The surface covered by the binder combines a short stretch of strand with the faces of neighbouring helices, and mixes hydrophobic side chains with charged ones. It belongs to a nonstructural protein from Microviridae sp., and the binder is an antibody Fv. All structures and changes in binding described here come from prediction, not measurement.

Target sequence: MKTELYTIYDSVAQVHNKPFHQTNRNVAIRTTADLTNDPTTEVSKNPEHYSLFYLGTYDDTNASLELAEPMEHVLNCTELVQQ

Starting design: VH: EVQLVQSGAEVKKPGASVKVSCKASGYTFTSSLMYWVRQAPGQGLEWIGEIYISVNIKNFNEKFKSRATLTVDTSTSTAYLELSSLRSEDTAVYYCARGDFDDYWGQGTLVTVSS VL: DIQMTQSPSSLSASVGDRVTITCKASQNNYYSLAWFQQKPGKAPKGLIYSLNKLESGVPSRFSGSGSGTDFTLTISSLQPEDFATYYCQQKYRAVRTFGQGTKVEIK

This is the structural model for those sequences.
Amino acid sequence: MKTELYTIYDSVAQVHNKPFHQTNRNVAIRTTADLTNDPTTEVSKNPEHYSLFYLGTYDDTNASLELAEPMEHVLNCTELVQQ
Amino acid sequence: EVQLVQSGAEVKKPGASVKVSCKASGYTFTSSLMYWVRQAPGQGLEWIGEIYISVNIKNFNEKFKSRATLTVDTSTSTAYLELSSLRSEDTAVYYCARGDFDDYWGQGTLVTVSS
Amino acid sequence: DIQMTQSPSSLSASVGDRVTITCKASQNNYYSLAWFQQKPGKAPKGLIYSLNKLESGVPSRFSGSGSGTDFTLTISSLQPEDFATYYCQQKYRAVRTFGQGTKVEIK
């Protein structure tokens, strides 16, 4: 089964958070929206500092990793702030 | 095949409202971003706003935020743009578009605002 | 908010020419940039997303590049079907902004 790999970039720390797997892009966006609107997270406190990136695919049947080159900027977390 | 089919042309008087529909087919409607753009005659493209349908998150061009309403009906896979307090400068072709990574556009809806 | 300035506003070219269109943003960053093509009386069509990724079915003669605030759409060998108006687009802090457009005409 192939899954998609994503990170959230912290522009203040200048690091990407640990990659996470998602079934597809829409699920990654939903997860990121949940983080952005959860008042206990750092993302919710400063959404302008955080961005979602797509890294590539991982196939668990053979441990194949196919990277996007360059990684794809998906969205800035400010786009997902609940109004 | 992905299709976005918009409602027909409208003629409105200043001060009225218009509601443009955009019916989607050929993909999972709730899994995508839908956005709206208009184009006045002889002019460029102007973004109105967008909706992340699955999470019901909306973003607007500040110019339209007080007058534009974005809604969806998931049972009919239809998105709606409503623009109120119309003026003659709102005369344009209005497009719905599915983006960002597998772009598809509706055919456009001409809205004419005249006295 | 980001302002997007395209240049030139129009150009004339012949089939087979290399065409370059520039888009300048008012802010320096890594924001996603997209390019769209529009023919008269038709809806826009996406060409390029995420700076340099071709949309499905877009010919390889189209390419995107750039960094910081300066971005370029290149058509390596202009074809008859490429005479159109081209728009750049960027998203910044939940706002989409289009450039004013560049019309590519037959010389």

Numbering runs sequentially along each chain. Binder residues are marked VH or VL, and unmarked residues belong to the target. Initially, VH CDR-H2 lies over Ile29, Arg30, Leu75 and Leu80, VL CDR-L1 reaches Phe53, and both chains meet at Glu79. The starting design is the first lead.

## Mutant 1: VL 32

Methionine in place of VL Ser32 is expected to hurt binding. The CDR-L1 serine only grazes His73, and the mutant yields no reliable pose. A longer side chain may be hard to accommodate here. The starting design remains the current lead.

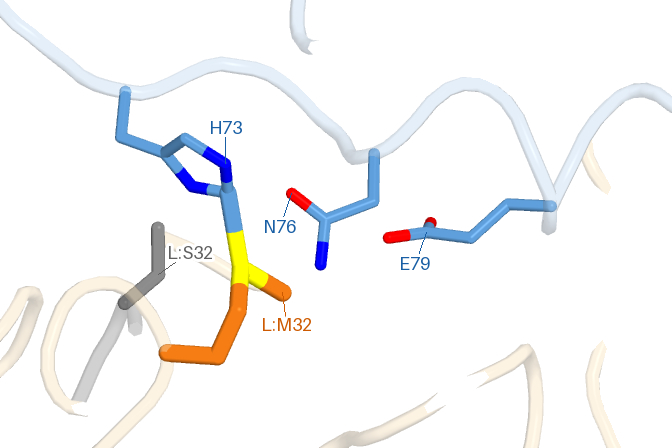
Methionine in place of VL Ser32 near His73, Asn76 and Glu79, with the old side chain gray, the new one orange and target residues blue. In every panel, a dashed line is a polar contact in that particular model; only those that persist from model to model count as bonds in the text.

## Mutant 2: VH 32 and 59

Asparagine in place of VH Ser32, with tyrosine in place of VH Asn59, is expected to hurt. VH Ser32 has no stable contact, whereas VH Asn59 rests against Glu79 and hydrogen-bonds to its backbone. A bulky ring might disrupt that bond, but the mutant cannot be placed with confidence, and neither mutation is kept.

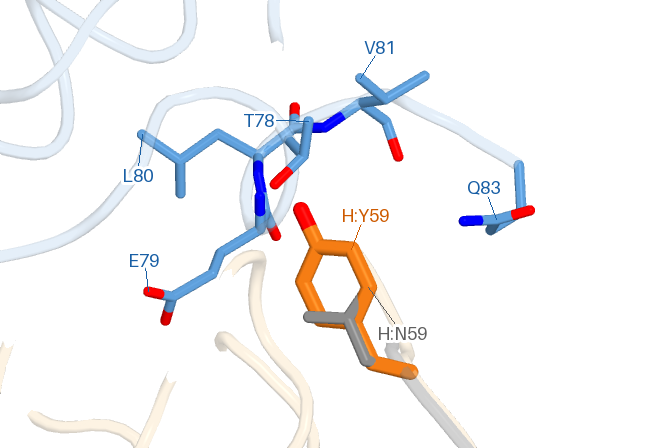
Tyrosine in place of VH Asn59, overlaid on the earlier pose beside Glu79, Leu80 and Gln83.

## Mutant 3: VH 52

Tryptophan in place of VH Tyr52 is expected to help. The CDR-H2 tyrosine contacts Ile29, Leu75 and Leu80 and hydrogen-bonds to Glu79. Tryptophan packs against all four, though without that bond in this model, and its larger ring probably covers the hydrophobic patch more fully. Nearby, VH Thr30 gains a hydrogen bond to Asn26, and VH Ser54 comes to rest against the same residue. This mutant becomes the current lead.

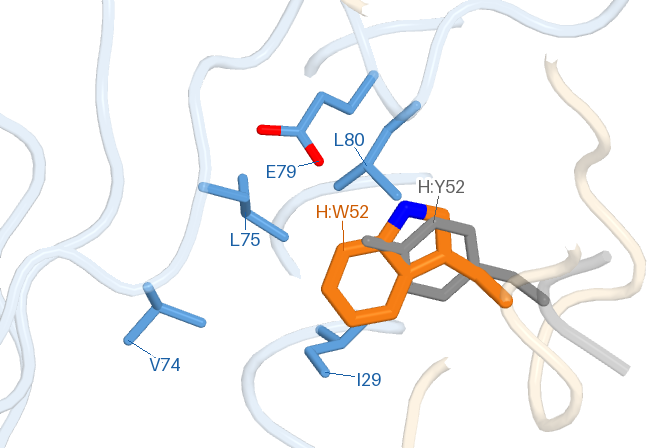
Tryptophan in place of VH Tyr52, with Ile29, Leu75, Glu79 and Leu80.

## Mutant 4: VH 55 and VL 49

Combining asparagine in place of VH Val55 with phenylalanine in place of VL Tyr49 is expected to hurt greatly. The valine lies against Ile29, Arg30 and Ala33, while the framework tyrosine makes no consistent contact. No dependable pose emerges. A polar amide may suit the valine's largely nonpolar surroundings poorly, although the pairing leaves this unproven.

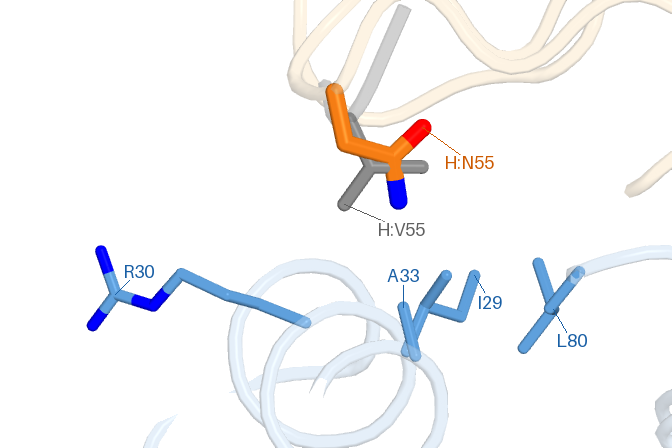
Asparagine in place of VH Val55, overlaid on the earlier pose near Ile29, Arg30 and Ala33.

## Mutant 5: VL 31

Isoleucine in place of VL Tyr31 is expected to hurt severely. In the current lead, this CDR-L1 tyrosine lies against the rings of Phe53 and His73, and without it the complex is no longer confidently modelled. A branched aliphatic side chain probably lacks the reach and flat face that these neighbours favor.

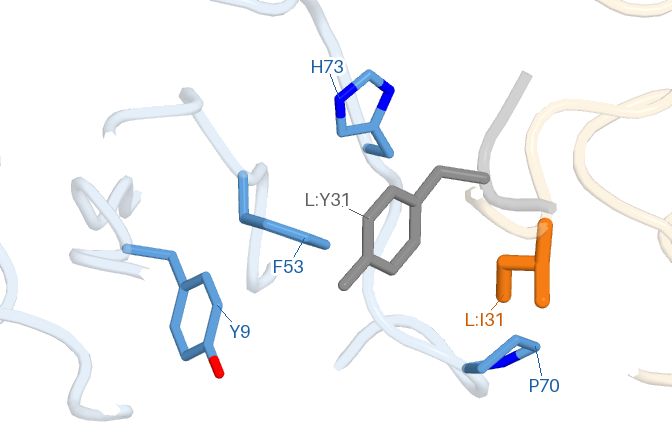
Isoleucine in place of VL Tyr31, with Tyr9, Phe53, Pro70 and His73.

## Mutant 6: VH 50 and 59

With arginine in place of VH Glu50 and serine in place of VH Asn59, the change is expected to hurt. The glutamate sits close to the like charge of Glu79. Arginine instead forms a salt bridge with it and hydrogen-bonds to the backbone of Glu79 and Val81. However, VH Ser59 gives up the asparagine's hold on Glu79 and touches Gln83. The binder also shifts, separating VL Lys53 from Pro70 and VL Arg93 from Glu48. These losses apparently outweigh the new salt bridge.

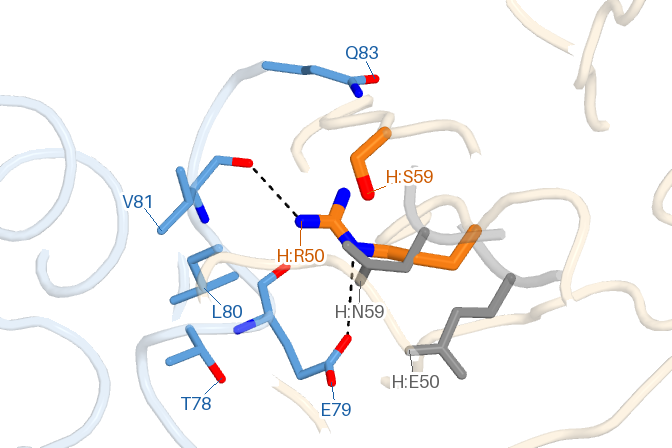
Arginine in place of VH Glu50 and serine in place of VH Asn59, with Glu79, Val81 and Gln83.

## Mutant 7: VH 50 and VL 49

Glutamine in place of VH Glu50, together with phenylalanine in place of VL Tyr49, is expected to help. Glutamine keeps the glutamate's shape but exchanges repulsion from Glu79 for a hydrogen bond. VH Asp100 also ceases to sit close to Glu79. In CDR-L3, new backbone hydrogen bonds link VL Arg93 to Asn76 and Thr78, and VL Ala94 to Thr78.

Neither ring at VL 49 holds a steady contact here, so charge relief is the likelier explanation, though it is not isolated. Both mutations enter the current lead. Their success together also casts further suspicion on VH Asn55 in mutant 4.

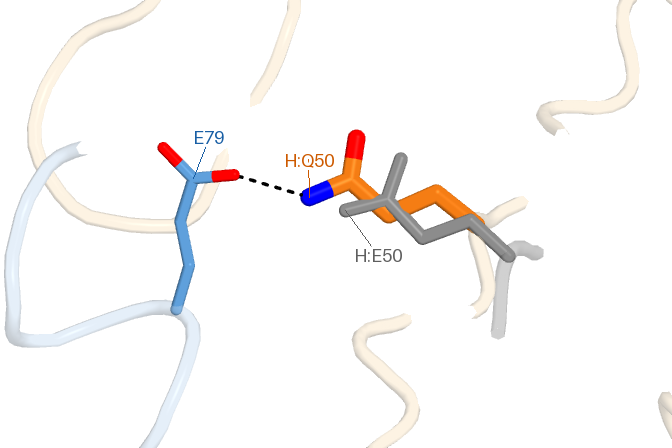
Glutamine in place of VH Glu50, beside Glu79.

## Mutant 8: VH 55 and VL 93

Tryptophan in place of VH Val55 and lysine in place of VL Arg93 are together expected to hurt. Tryptophan retains the contacts with Ile29 and Arg30, and lysine retains those with Glu48, Asn76 and Thr78. VH Trp52 even gains a hydrogen bond to the Glu79 backbone, and VL Ser50 packs against Glu72. The contacts do not explain the result, and the current lead stands.

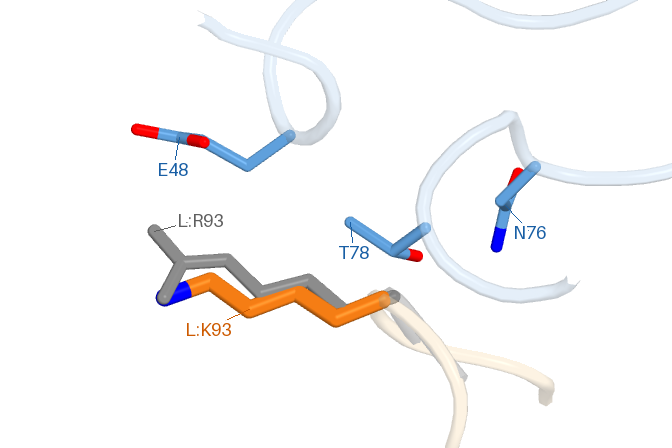
Lysine in place of VL Arg93, with Glu48, Asn76 and Thr78.

## Mutant 9: VH 50 and 52

Glutamate in place of VH Gln50 and tyrosine in place of VH Trp52, both reversions, are expected to hurt greatly. Repulsion from Glu79 returns. Both rings hydrogen-bond to Glu79 in these models, but the smaller one loses Ile29. VL Arg93 releases Glu48 and Asn76, although VH Ser54 gains a bond to Asn26. Because VL Phe49 is still present, the result supports the two VH mutations as the source of the earlier gains.

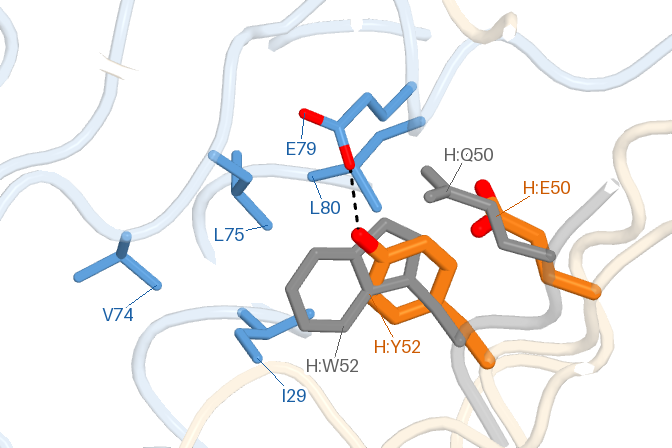
Tyrosine in place of VH Trp52 and glutamate in place of VH Gln50, with Ile29, Leu75, Glu79 and Leu80.

## Mutant 10: VL 50 and 92

Aspartate in place of VL Ser50, paired with lysine in place of VL Tyr92, is expected to hurt badly. The CDR-L2 serine brushes Glu72 and His73, and the aspartate settles against His73. Lysine loses the tyrosine's faint contact with Asn76, and neighbouring VL Arg93 lets go of Glu48 and Asn76. Either an added negative charge near Glu72 or a disturbed CDR-L3 could be responsible.

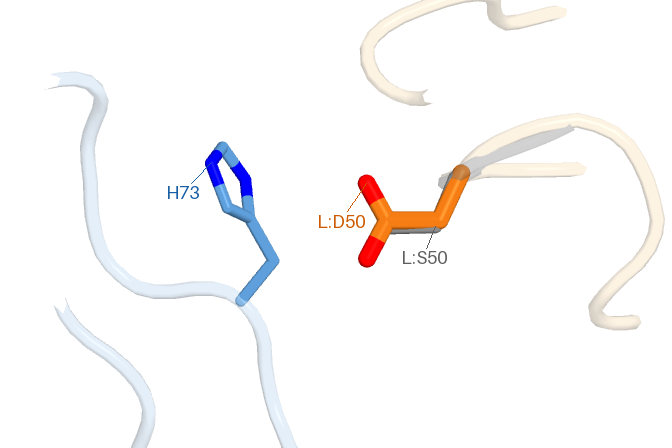
Aspartate in place of VL Ser50 beside His73, with the old binder overlaid on the new pose.

## Mutant 11: VH 57 and VL 31

Valine in place of VH Ile57, with glycine in place of VL Tyr31, is expected to hurt severely. The isoleucine contacts Leu80 and Gln82, and the tyrosine contacts Phe53 and His73. The mutant has no trustworthy pose. Valine removes only one carbon, whereas glycine removes the whole side chain, so mutant 5 makes the missing ring the likelier cause.

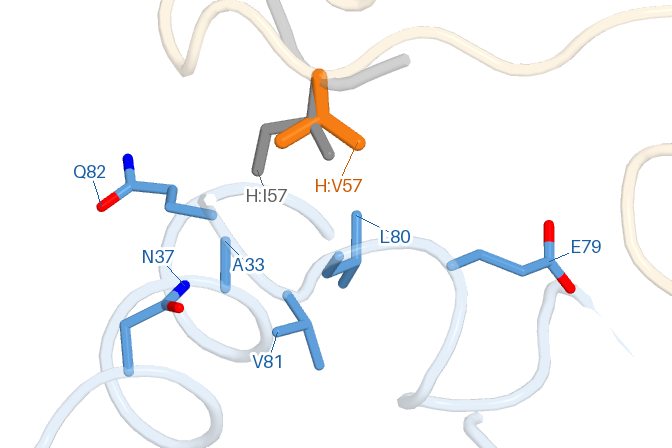
Valine in place of VH Ile57, with Ala33, Leu80 and Gln82.

## Mutant 12: VL 31 and 92

Phenylalanine in place of VL Tyr31, alongside arginine in place of VL Tyr92, is expected to hurt. Phenylalanine preserves the packing with Phe53 and His73, consistent with a preference for a ring. VL Lys53 gains a bond to the Met71 backbone. However, VL Arg92 finds no lasting partner, and VL Arg93 loses its backbone bond to Asn76, as in mutant 10. VL Tyr92 may therefore support the loop, though the missing hydroxyl at VL 31 could also matter.

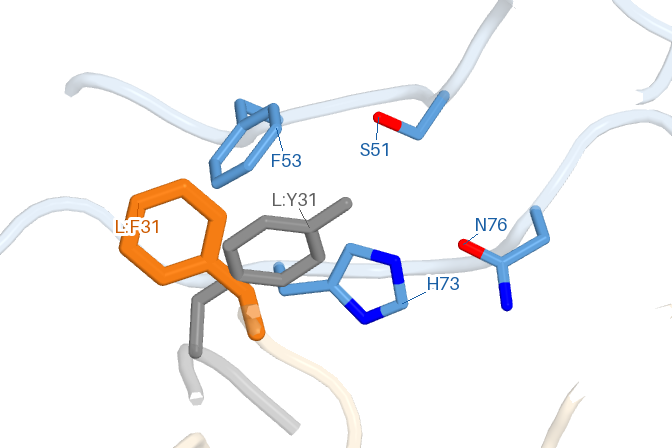
Phenylalanine in place of VL Tyr31, with Ser51, Phe53, His73 and Asn76.

## Mutant 13: VH 57 and VL 94

Together, tyrosine in place of VH Ile57 and asparagine in place of VL Ala94 are expected to hurt greatly. The isoleucine sits against Leu80 and Gln82, while the alanine fits against Thr78 and Glu79 and bonds to Thr78 through its backbone. Both replacements are larger and may crowd the interface, but the predicted pose is too uncertain to tell.

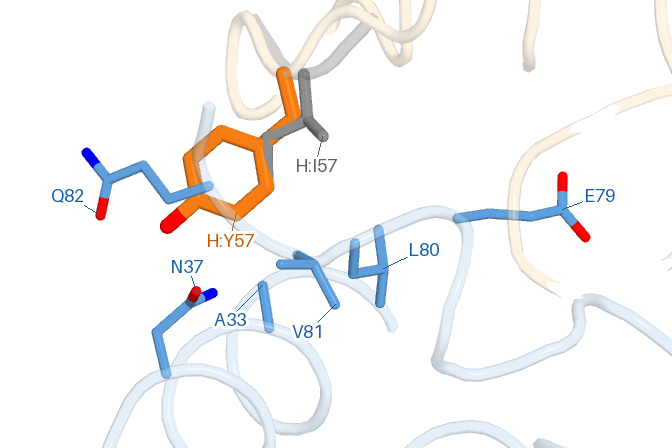
Tyrosine in place of VH Ile57, with Ala33, Asn37, Leu80 and Gln82.

## Mutant 14: VH 59 and VL 32

Histidine in place of VH Asn59, with lysine in place of VL Ser32, is expected to hurt. Histidine still touches Glu79 but trades the bond to its backbone for one to Gln83. Lysine adds a hydrogen bond to the serine's contact with His73. Elsewhere, VH Ser31 bonds to Asn26 and VL Arg93 forms a salt bridge with Glu48. Against this, VH Gln50 loses Glu79, VH Ile57 loses Gln82 and VL Tyr31 loses Phe53. The new polar contacts seem not to repay the weaker hold on Glu79 and the lost packing.

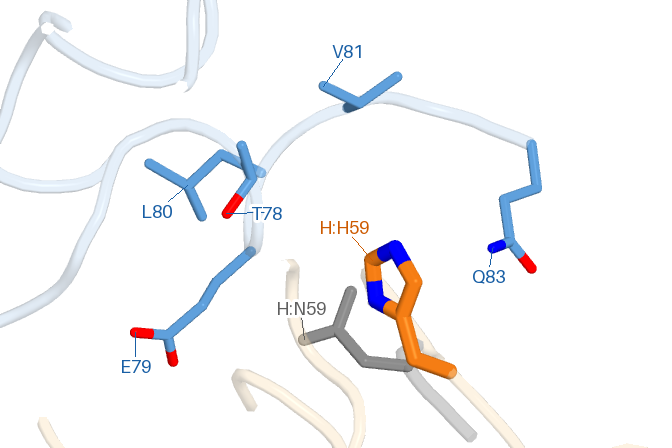
Histidine in place of VH Asn59, with Glu79, Leu80 and Gln83.

## Mutant 15: VH 54 and VL 91

Leucine in place of VH Ser54, combined with tyrosine in place of VL Lys91, is expected to hurt severely. The serine only skims Asn26 and Ile29, but the CDR-L3 lysine forms a salt bridge with Glu79 and bonds to the Val74 backbone. No convincing pose is obtained. Loss of this positive charge is a plausible cause, although the bulkier leucine may contribute.

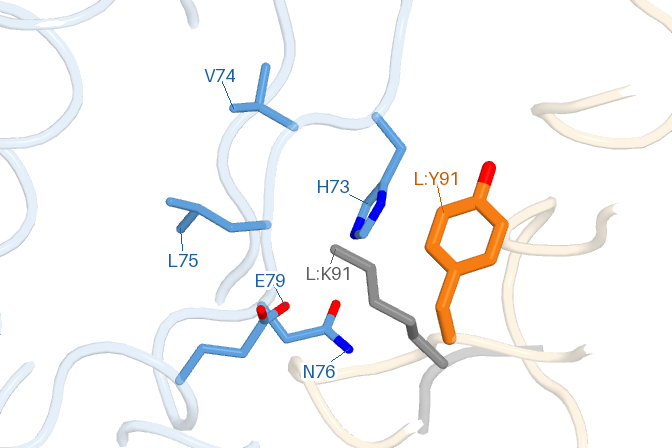
Tyrosine in place of VL Lys91, overlaid on the earlier pose near Val74, Asn76 and Glu79.

## Mutant 16: VH 57

On its own, valine in place of VH Ile57 is expected to make little difference. It keeps Leu80 and loses Gln82, while VH Ser54 gains a bond to Asn26 and VH Val55 reaches Ala33. This tolerance points to VL Gly31 as the main problem in mutant 11. The current lead retains isoleucine.

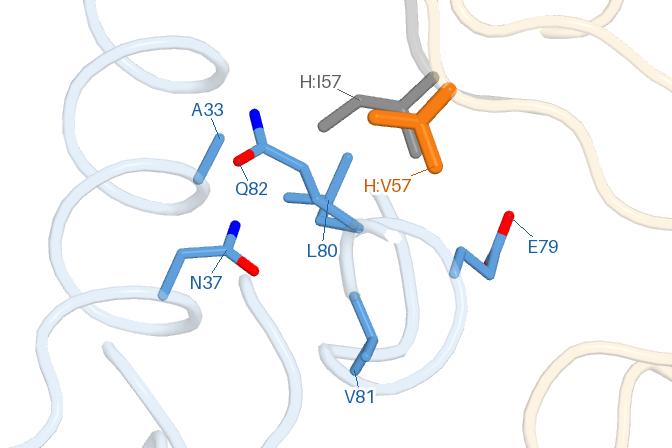
Valine in place of VH Ile57, with Ala33, Asn37, Leu80 and Gln82.

## Mutant 17: VH 101 and VL 29

Lysine in place of VH Phe101, with aspartate in place of VL Asn29, is expected to help. In the current lead, the CDR-H3 phenylalanine rests against the acidic Glu72. Lysine preserves that packing and adds a salt bridge. The aspartate gives up the asparagine's marginal contact with Asn76. VL Tyr30 gains Tyr9 and VL Ser50 packs against Glu72, while VL Tyr31 loses His73. The salt bridge is the most direct explanation, but the mutations are not tested separately, and both are kept.

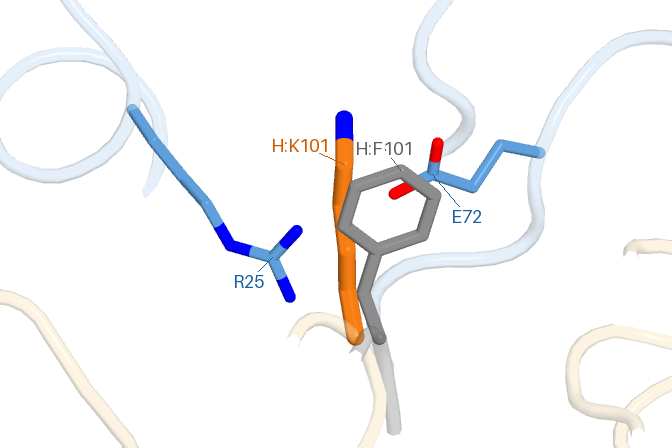
Lysine in place of VH Phe101, with Arg25 and Glu72.

## The resulting design

Mutant 17 is the best design overall, with a confidently modelled interface and far better predicted binding than the start. It carries VH Gln50, Trp52 and Lys101, and VL Asp29 and Phe49.

Final design: VH: EVQLVQSGAEVKKPGASVKVSCKASGYTFTSSLMYWVRQAPGQGLEWIGQIWISVNIKNFNEKFKSRATLTVDTSTSTAYLELSSLRSEDTAVYYCARGDKDDYWGQGTLVTVSS VL: DIQMTQSPSSLSASVGDRVTITCKASQNDYYSLAWFQQKPGKAPKGLIFSLNKLESGVPSRFSGSGSGTDFTLTISSLQPEDFATYYCQQKYRAVRTFGQGTKVEIK

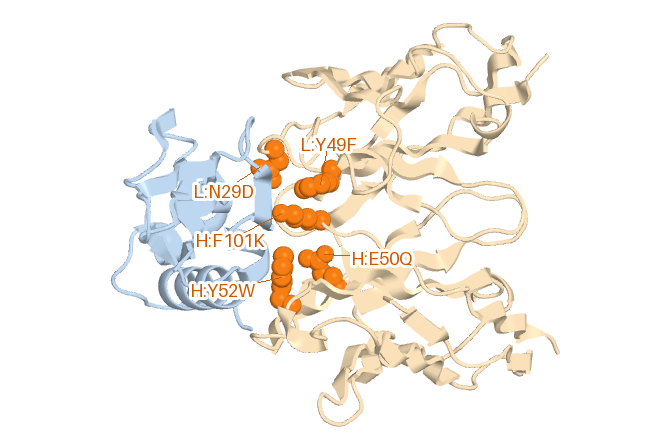
The final complex, with the target pale blue, the binder pale orange and side chains that differ from the start as orange spheres.

## What the target favors

The predictions favor an interface built around Glu79, with lysine at VL 91 and neutral hydrogen-bonding side chains at VH 50 and 59, specifically glutamine and asparagine. Lysine at VH 101 suits a second acidic residue, Glu72. The patch formed by Ile29, Leu75 and Leu80 favors tryptophan at VH 52, flanked by compact aliphatic residues: valine at VH 55 and isoleucine or valine at VH 57.

On the VL side, the models favor keeping Tyr31, although it has no steady contact in the final pose, where VL Tyr30 packs against Tyr9, Ser11, Ser51 and Asn76. They also favor small residues at VL 32 and 94, tyrosine at VL 92, and a CDR-L3 backbone that bonds to Asn76 and Thr78. Several of these preferences rest only on paired mutations.

The predictions argue against acidic side chains near Glu79 or Glu72, removal of the ring at VL 31, and new polar contacts gained at the expense of the established hold on Glu79.